# An antibody Fv against a fungal NAD(P)-binding protein

The starting design is an antibody Fv that lays its CDR-H3 along a β-strand of the target, an NAD(P)-binding protein from Agaricomycetes (the sequence may be just one domain of it). All structures and effects described here are computational predictions, judged at the interface, and none is a measurement.

Target: MASPNLAIPSLFNVKGKIVLVTGGSSGIGKMIAGGFAQNGAKVYIASRKESQLKEAVAELSKDATGSVHYIVANVGVSTFL

Starting Fv: VH: QVQLVQSGAEVKKPGSSVKVSCKASGGTFDLNVFSWVRQAPGQGLEWMGWILSVFSITNYAQKFQGRVIITADESSNTAYMELNSLKSEDTAVYYCAKAMTDPETGSINGYNLALEIWGQGTMVTVSS VL: DIVLTQTPLSLPVSLGDQASISCRSSQSVVDDDGNTSLHWYLQKPGQSPKLLIYKVSNRLSGVPDRFSGSGSGTDFTLKISRVEAEDLGVYFCSQGDYNHPITFGAGTKLELK

Computed backbone of the complex, before any changes:
Amino acid sequence: MASPNLAIPSLFNVKGKIVLVTGGSSGIGKMIAGGFAQNGAKVYIASRKESQLKEAVAELSKDATGSVHYIVANVGVSTFL
Amino acid sequence: QVQLVQSGAEVKKPGSSVKVSCKASGGTFDLNVFSWVRQAPGQGLEWMGWILSVFSITNYAQKFQGRVIITADESSNTAYMELNSLKSEDTAVYYCAKAMTDPETGSINGYNLALEIWGQGTMVTVSS
Amino acid sequence: DIVLTQTPLSLPVSLGDQASISCRSSQSVVDDDGNTSLHWYLQKPGQSPKLLIYKVSNRLSGVPDRFSGSGSGTDFTLKISRVEAEDLGVYFCSQGDYNHPITFGAGTKLELK
Repeated sequence: MASPNLAIPSLFNVKGKIVLVTGGSSGIGKMIAGGFAQNGAKVYIASRKESQLKEAVAELSKDATGSVHYIVANVGVSTFL
Repeated sequence: QVQLVQSGAEVKKPGSSVKVSCKASGGTFDLNVFSWVRQAPGQGLEWMGWILSVFSITNYAQKFQGRVIITADESSNTAYMELNSLKSEDTAVYYCAKAMTDPETGSINGYNLALEIWGQGTMVTVSS
Repeated sequence: DIVLTQTPLSLPVSLGDQASISCRSSQSVVDDDGNTSLHWYLQKPGQSPKLLIYKVSNRLSGVPDRFSGSGSGTDFTLKISRVEAEDLGVYFCSQGDYNHPITFGAGTKLELK
């Protein structure tokens, strides 16, 4: 009985991809942003609170093989997409 | 220090199009918001639109909607503004300008699109 | 669009005078977090505009402390405590965030009497 390989590196290659994570300064969004950044993605996180974004970028960048950046905005507004 | 260098002056006939380039140099930025602002002779400043270059997200002034196309080439850190169906009242100096970024992170605050760095301007003359 | 009304449109001064320029917005330029997207530019003759003050009162690096910005809600003021020759030109207030078209006031020409 063999389990399928469902690891992120075997399913998705995000190296060099540009990823926007709304609400990525805390909680589940921050974990997702971290995962993409540790796998070589250029990650942008967005929320209203610049101080929270700065802290999250600093923390997530420690282990990133990609990069982490932020945009201060109200992510419930349709102006980004 | 970032500098914005624009393409040279142009003389155009009514009904034609113009495409002005704006190259950012002298720094490394992953995120740029470029605005285009024009100034007719002896007149004030008129915002035309901006682009968030990394995502190619644009916002145009209603006056120019349908006539202006703003694009960016992230690999060359160059923004472009194309204005179509030129009229004599489009005679102006066209500026590109880069929104303020955080000096430590290079990131953008969408609530502060103050135009920190300006290009030298490009004179576009539309005459018969 | 948010309309910015500057007064006066022309401001004749003598060197050393204090100068005061008003900018009034047609609606609030304050975001939900209390940040105000109101900025001031100077355009000297034959030059590109230059940012002086961002978010009401923050001087850009290299701007002399004789420049000060103030205001809240819809009423904003730029003051120059002692006008110098290099301060002459046209001053524009501006507002802009990602949700609104960027707009400029019509300008205030600071010129010698």

Binder residues carry H: or L: for the heavy or light chain, and target residues have no prefix. Numbering is sequential along each chain and follows no antibody scheme.

In CDR-H3, H:Ile108 and H:Gly110 pair backbone to backbone with Val72, while H:Ser107 hydrogen-bonds to the main chain of Tyr70. H:Leu31, H:Val54 and H:Phe55 cover a hydrophobic strand surface formed by Ile18, Leu20, Tyr44 and Ile71. H:Tyr111 and L:Tyr98 meet the loop at Ala73 and Asn74, and L:Asp33 forms salt bridges with Arg48 and Lys49. Each round is compared with the incumbent, the best design so far.

## Round 1: H:p.Gly110Leu

This CDR-H3 mutation is expected to enhance affinity. Glycine offers only its backbone to Val72. Leucine keeps that hydrogen bond and adds packing against Ile71, which H:Phe55 now also reaches. Nearby, H:Asp102 gives up both a salt bridge to Lys54 and an awkward approach to Glu50. The likeliest source of the gain is burial of hydrophobic strand surface, and the variant becomes the incumbent.

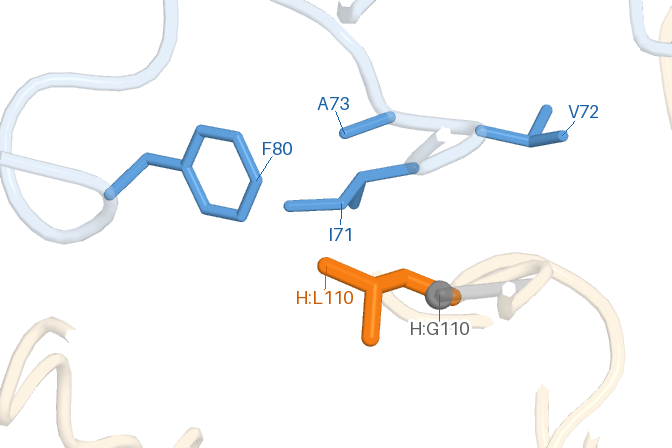
H:p.Gly110Leu beside Ile71, Val72, Ala73 and Phe80, with the old side chain gray, the new one orange and target residues blue. Throughout, dashed lines are the polar contacts of just the one model drawn; the text goes by what most predictions agree on, which may be fewer bonds.

## Round 2: L:p.Asp33Glu

Lengthening this CDR-L1 acid is computed to be favorable. In the incumbent, the aspartate has shifted to hydrogen-bond with the backbone of Glu50 and Ser51 and with the Ser51 side chain. Glutamate preserves those bonds and adds packing on Lys49. It remains near the like charge of Glu50, but L:Asp31 no longer is. The extra methylene may let the loop settle more comfortably, and the mutation is kept.

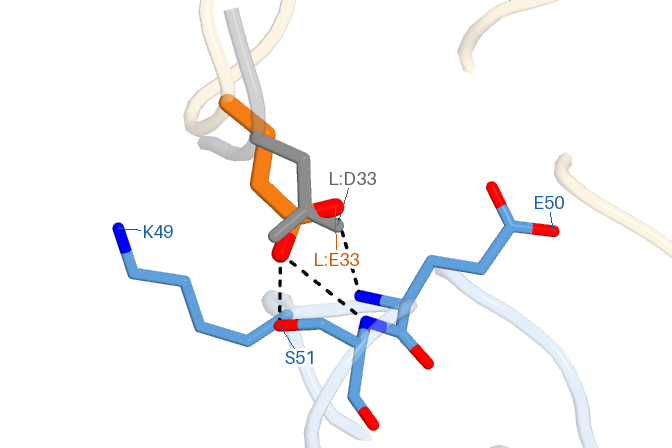
L:p.Asp33Glu with Lys49, Glu50 and Ser51.

## Round 3: H:p.Leu110Glu + L:p.Tyr98Gln

Together these mutations are expected to reduce affinity sharply, and the complex can no longer be placed reliably. H:Leu110 packs on Ile71 and Phe80, while L:Tyr98, in CDR-L3, packs on Ala73 and Phe80 and bonds to the Asn74 backbone. Polar replacements probably suit this greasy surface poorly, although their shares of the loss cannot be separated. The incumbent stays.

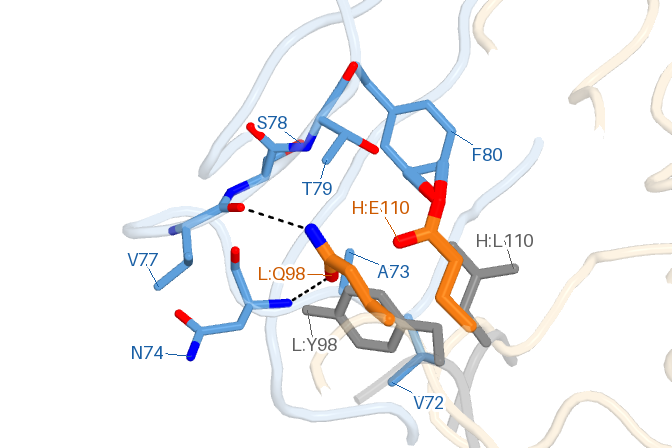
H:p.Leu110Glu + L:p.Tyr98Gln near Val72, Ala73, Asn74, Val77 and Phe80.

## Round 4: H:p.Ser107Phe + H:p.Ile108Thr

This CDR-H3 pair is computed to be unfavorable. Phenylalanine packs on His69 and Tyr70 but cannot make serine's hydrogen bond to the Tyr70 backbone. Threonine retains the pairing with Val72, yet loses isoleucine's backbone bond to Tyr70 and its packing on Ile71. H:Leu31 also leaves Ile71. The loop seems to sit less snugly along the strand, and neither mutation is retained.

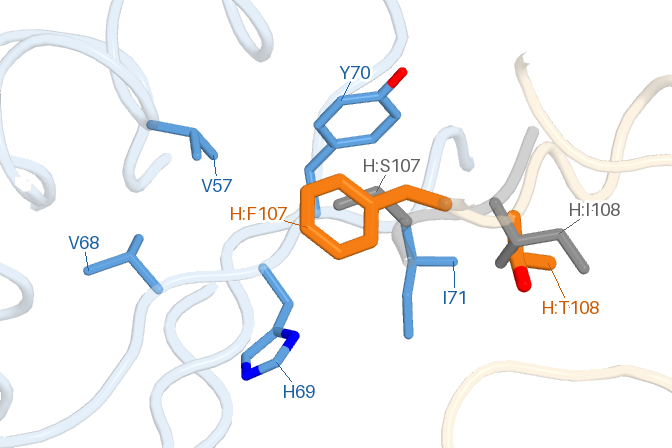
H:p.Ser107Phe + H:p.Ile108Thr with Val57, Val68, His69, Tyr70 and Ile71.

## Round 5: H:p.Leu110Ala

Alanine here is expected to reduce affinity greatly. The backbone bond to Val72 survives, but the methyl group touches Ala73 in place of Ile71 and Phe80, and H:Phe55 loses Ile71 too. A new salt bridge from L:Glu33 to Lys49 does not compensate. As with the original glycine, the side chain appears too small to fill the space, so leucine stays.

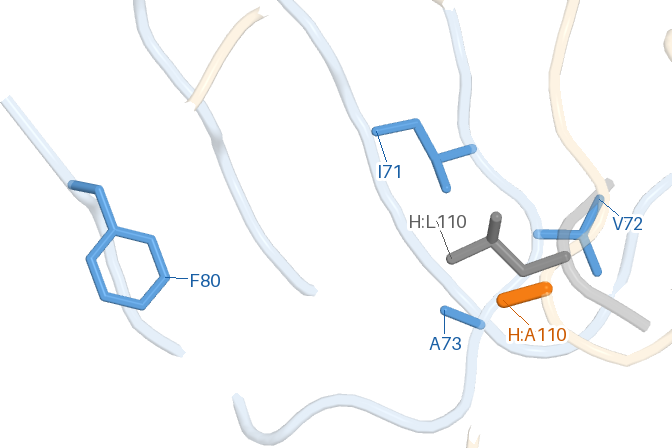
H:p.Leu110Ala with Ile71, Val72, Ala73 and Phe80.

## Round 6: H:p.Leu110Asp

The computed effect of aspartate is strongly unfavorable, with no dependable docking arrangement. Aspartate resembles leucine in shape, but it would put a carboxylate against Ile71 and Phe80, where shedding water is presumably costly. This suggests that the acid in round 3 could have caused that loss by itself. The mutation is discarded.

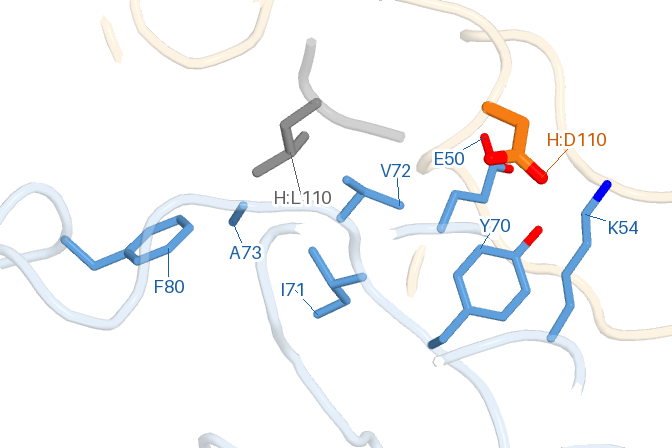
H:p.Leu110Asp laid onto the earlier design's pose, with Glu50, Tyr70, Ile71, Val72 and Phe80.

## Round 7: H:p.Ser107Ile

A large reduction in affinity is expected from this mutation. The binding mode becomes uncertain, leaving no new contacts to interpret. Like phenylalanine, isoleucine lacks a hydroxyl for the Tyr70 backbone, which is a plausible cause. Bulk alone is a weaker explanation, since the variant with the larger phenylalanine still docks. Serine is retained.

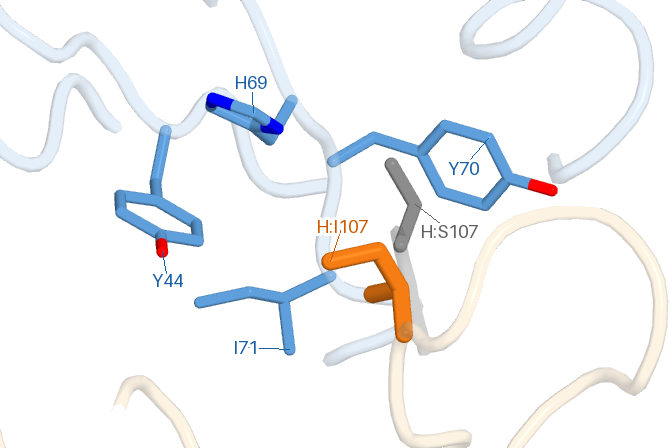
H:p.Ser107Ile with Tyr44, His69, Tyr70 and Ile71.

## Round 8: H:p.Leu31Lys + H:p.Asn109Ser

This combination is computed to be highly unfavorable and yields no trustworthy pose. In the incumbent, H:Leu31 of CDR-H1 rests on Tyr44 and Ile71, and H:Asn109 bonds to Glu50 and packs on Val72. Lysine would bring charge to a hydrophobic patch, and serine may be too short to reach Glu50. Either could be responsible, and both are dropped.

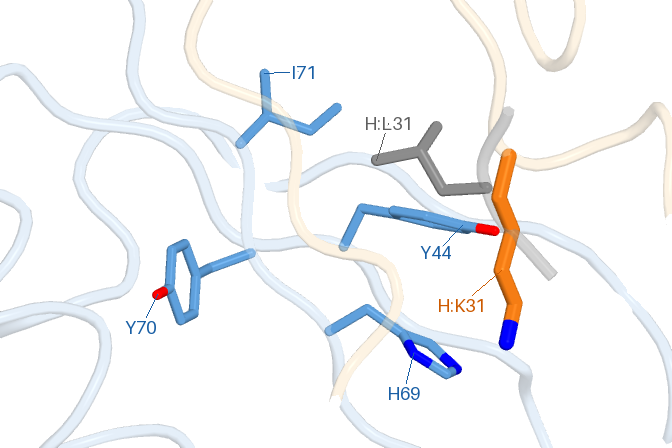
H:p.Leu31Lys with Tyr44, His69, Tyr70 and Ile71.

## Round 9: H:p.Asp102Trp

Tryptophan at this CDR-H3 position is expected to leave affinity essentially unchanged. The aspartate only grazes Lys54 and Tyr70, and the indole likewise just brushes Glu50 and Tyr70, while H:Phe55 slips off Ile71. A big side chain apparently gains little at the rim without a surface to bury. The incumbent stands.

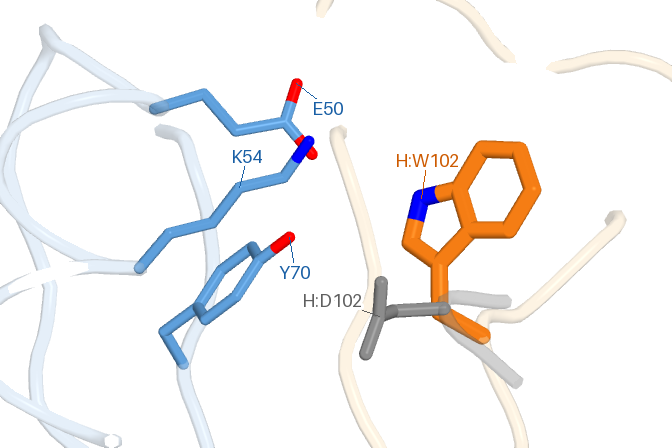
H:p.Asp102Trp with Glu50, Lys54 and Tyr70.

## Round 10: H:p.Ser107Thr + H:p.Ile108Val

These conservative mutations are computed to be about neutral. Threonine keeps the hydrogen bond and packing with Tyr70, supporting the idea that position 107 needs a hydroxyl. Valine still pairs with Val72 but loses the Tyr70 backbone bond and the Ile71 packing. Similar losses at position 108 occur in round 4, so phenylalanine looks the likelier culprit there, though neither pair isolates it. Nothing is carried forward.

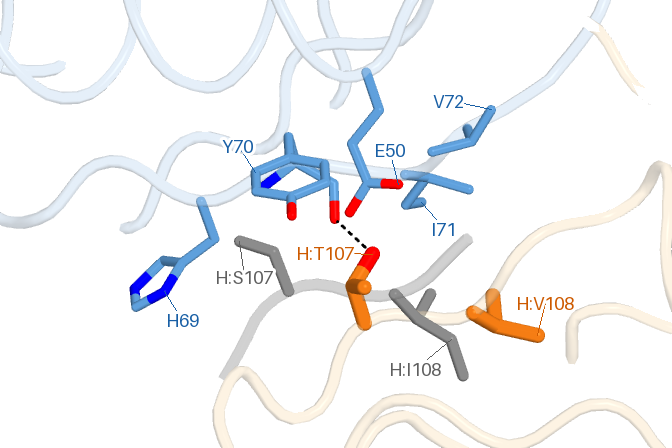
H:p.Ser107Thr + H:p.Ile108Val with Glu50, His69, Tyr70, Ile71 and Val72.

## Round 11: H:p.Tyr111Phe

Removing this CDR-H3 hydroxyl has little effect on expected affinity. The hydrogen bond to the Asn74 backbone disappears, but the ring still packs on Val72, Ala73 and Asn74. The ring therefore seems to supply most of what this residue contributes. With no gain, tyrosine stays.

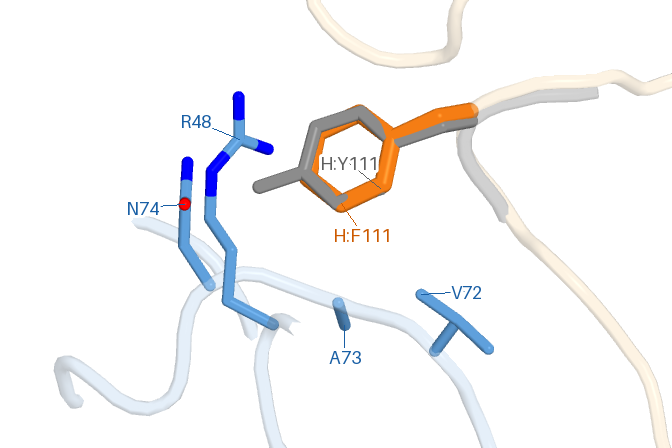
H:p.Tyr111Phe with Arg48, Val72, Ala73 and Asn74.

## Round 12: H:p.Thr105Asp + L:p.Tyr98Ser

The two mutations are jointly expected to reduce affinity. H:Thr105, in CDR-H3, makes a backbone hydrogen bond to His69, which the aspartate hardly reaches. Serine at L:98 forfeits tyrosine's contacts with Ala73, Asn74 and Phe80 and finds no stable substitute. Both losses could contribute, and the pair is rejected.

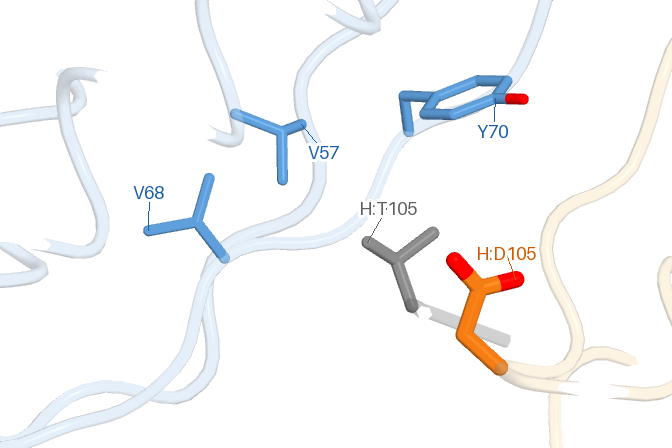
H:p.Thr105Asp with Val57, Val68 and Tyr70.

## Round 13: L:p.Val56Ala + L:p.Asn58Glu

This CDR-L2 pair is computed to be favorable. Neither position holds a steady contact with the target, before or after. Elsewhere, H:Tyr111 gains packing on Arg48 and L:Asp31 forms a salt bridge with it, while L:Glu33 leaves the like charge of Glu50 and gives up its bonds to Ser51. The benefit may come indirectly from this shift toward the basic loop. Both mutations enter the incumbent, with no way to credit either alone.

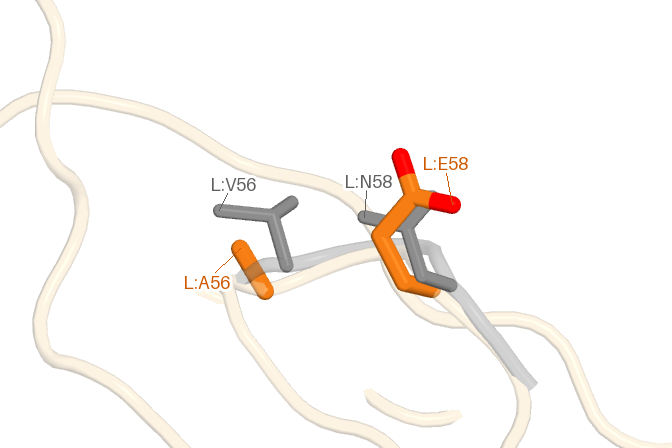
L:p.Val56Ala + L:p.Asn58Glu, with no target residue close enough to be drawn.

## Round 14: H:p.Leu52Ile + L:p.Asn99Ser

These mutations, in CDR-H2 and CDR-L3, are expected to enhance affinity. H:Leu52 packs on Phe80 in the starting design, but by now neither position engages the target consistently, with either the old or the new residue. The only contact change is that H:Thr105 stops packing on Val57, so the contacts do not explain the gain. Both are kept.

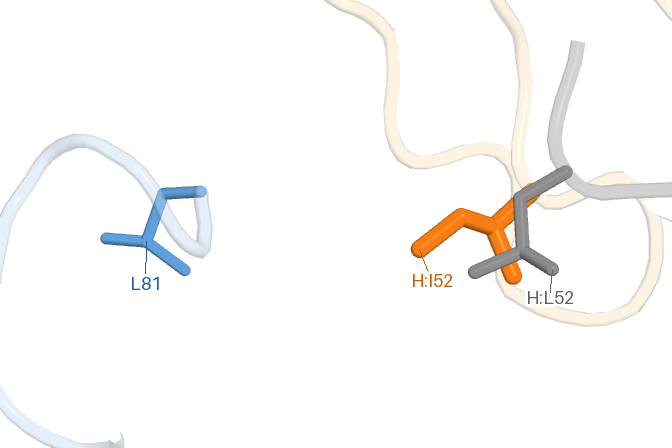
H:p.Leu52Ile near Leu81.

## Round 15: H:p.Thr58Val + L:p.Tyr98Asp

The computed outcome for this pair is unfavorable. H:58, in CDR-H2, has no lasting target contact as either residue. Aspartate at L:98 loses tyrosine's hold on Ala73 and Asn74 and only skims Arg48, while H:Tyr111, L:Asp31 and L:Glu33 all lose their contacts with that arginine. The tyrosine replacement is the more obvious suspect, though it is not tested alone. The incumbent is unchanged.

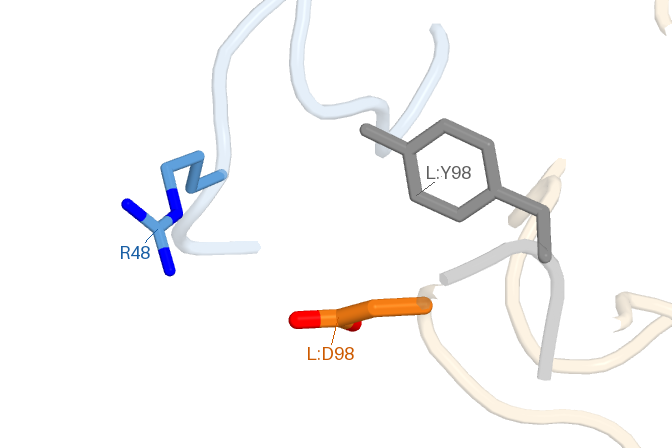
L:p.Tyr98Asp near Arg48, with the old binder laid onto the new pose.

## The final design

The best design is the incumbent from round 14, carrying H:p.Leu52Ile + H:p.Gly110Leu + L:p.Asp33Glu + L:p.Val56Ala + L:p.Asn58Glu + L:p.Asn99Ser. Its interface is predicted with confidence, and its expected affinity is far above that of the starting Fv.

Final Fv: VH: QVQLVQSGAEVKKPGSSVKVSCKASGGTFDLNVFSWVRQAPGQGLEWMGWIISVFSITNYAQKFQGRVIITADESSNTAYMELNSLKSEDTAVYYCAKAMTDPETGSINLYNLALEIWGQGTMVTVSS VL: DIVLTQTPLSLPVSLGDQASISCRSSQSVVDDEGNTSLHWYLQKPGQSPKLLIYKASERLSGVPDRFSGSGSGTDFTLKISRVEAEDLGVYFCSQGDYSHPITFGAGTKLELK

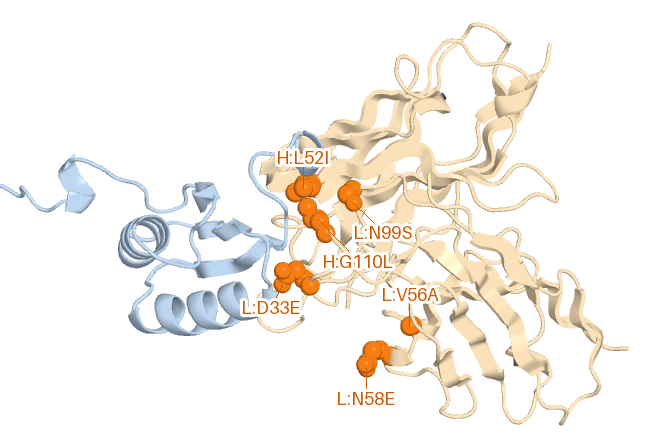
The whole final complex, with the target pale blue, the binder pale orange and the side chains that differ from the start as orange spheres.

## What this target wants from a binder

The predictions favor a CDR-H3 paired with the strand from His69 to Val72, with a sizeable hydrophobic side chain at H:110. Leucine there covers Ile71 and Phe80, whereas glycine, alanine and acids do worse. H:107 appears to need a small hydroxyl-bearing residue for the Tyr70 backbone, and H:111 does equally well with either tyrosine or phenylalanine.

Around that core, the favored design keeps H:Leu31, H:Val54 and H:Phe55 on the hydrophobic strand surface and H:Ile57 on Phe80 and Leu81. It also keeps L:Tyr98 at Ala73 and Asn74. Every variant replacing that tyrosine fares worse, though always alongside another mutation. The acids L:Asp31 and L:Glu33 seem best placed toward Arg48 and Lys49, away from Glu50.

The predictions argue against putting charge on the hydrophobic face, shrinking H:110 or placing a nonpolar side chain at H:107. Added bulk at H:102 brings no computed benefit, while positions outside direct contact can help and are worth exploring.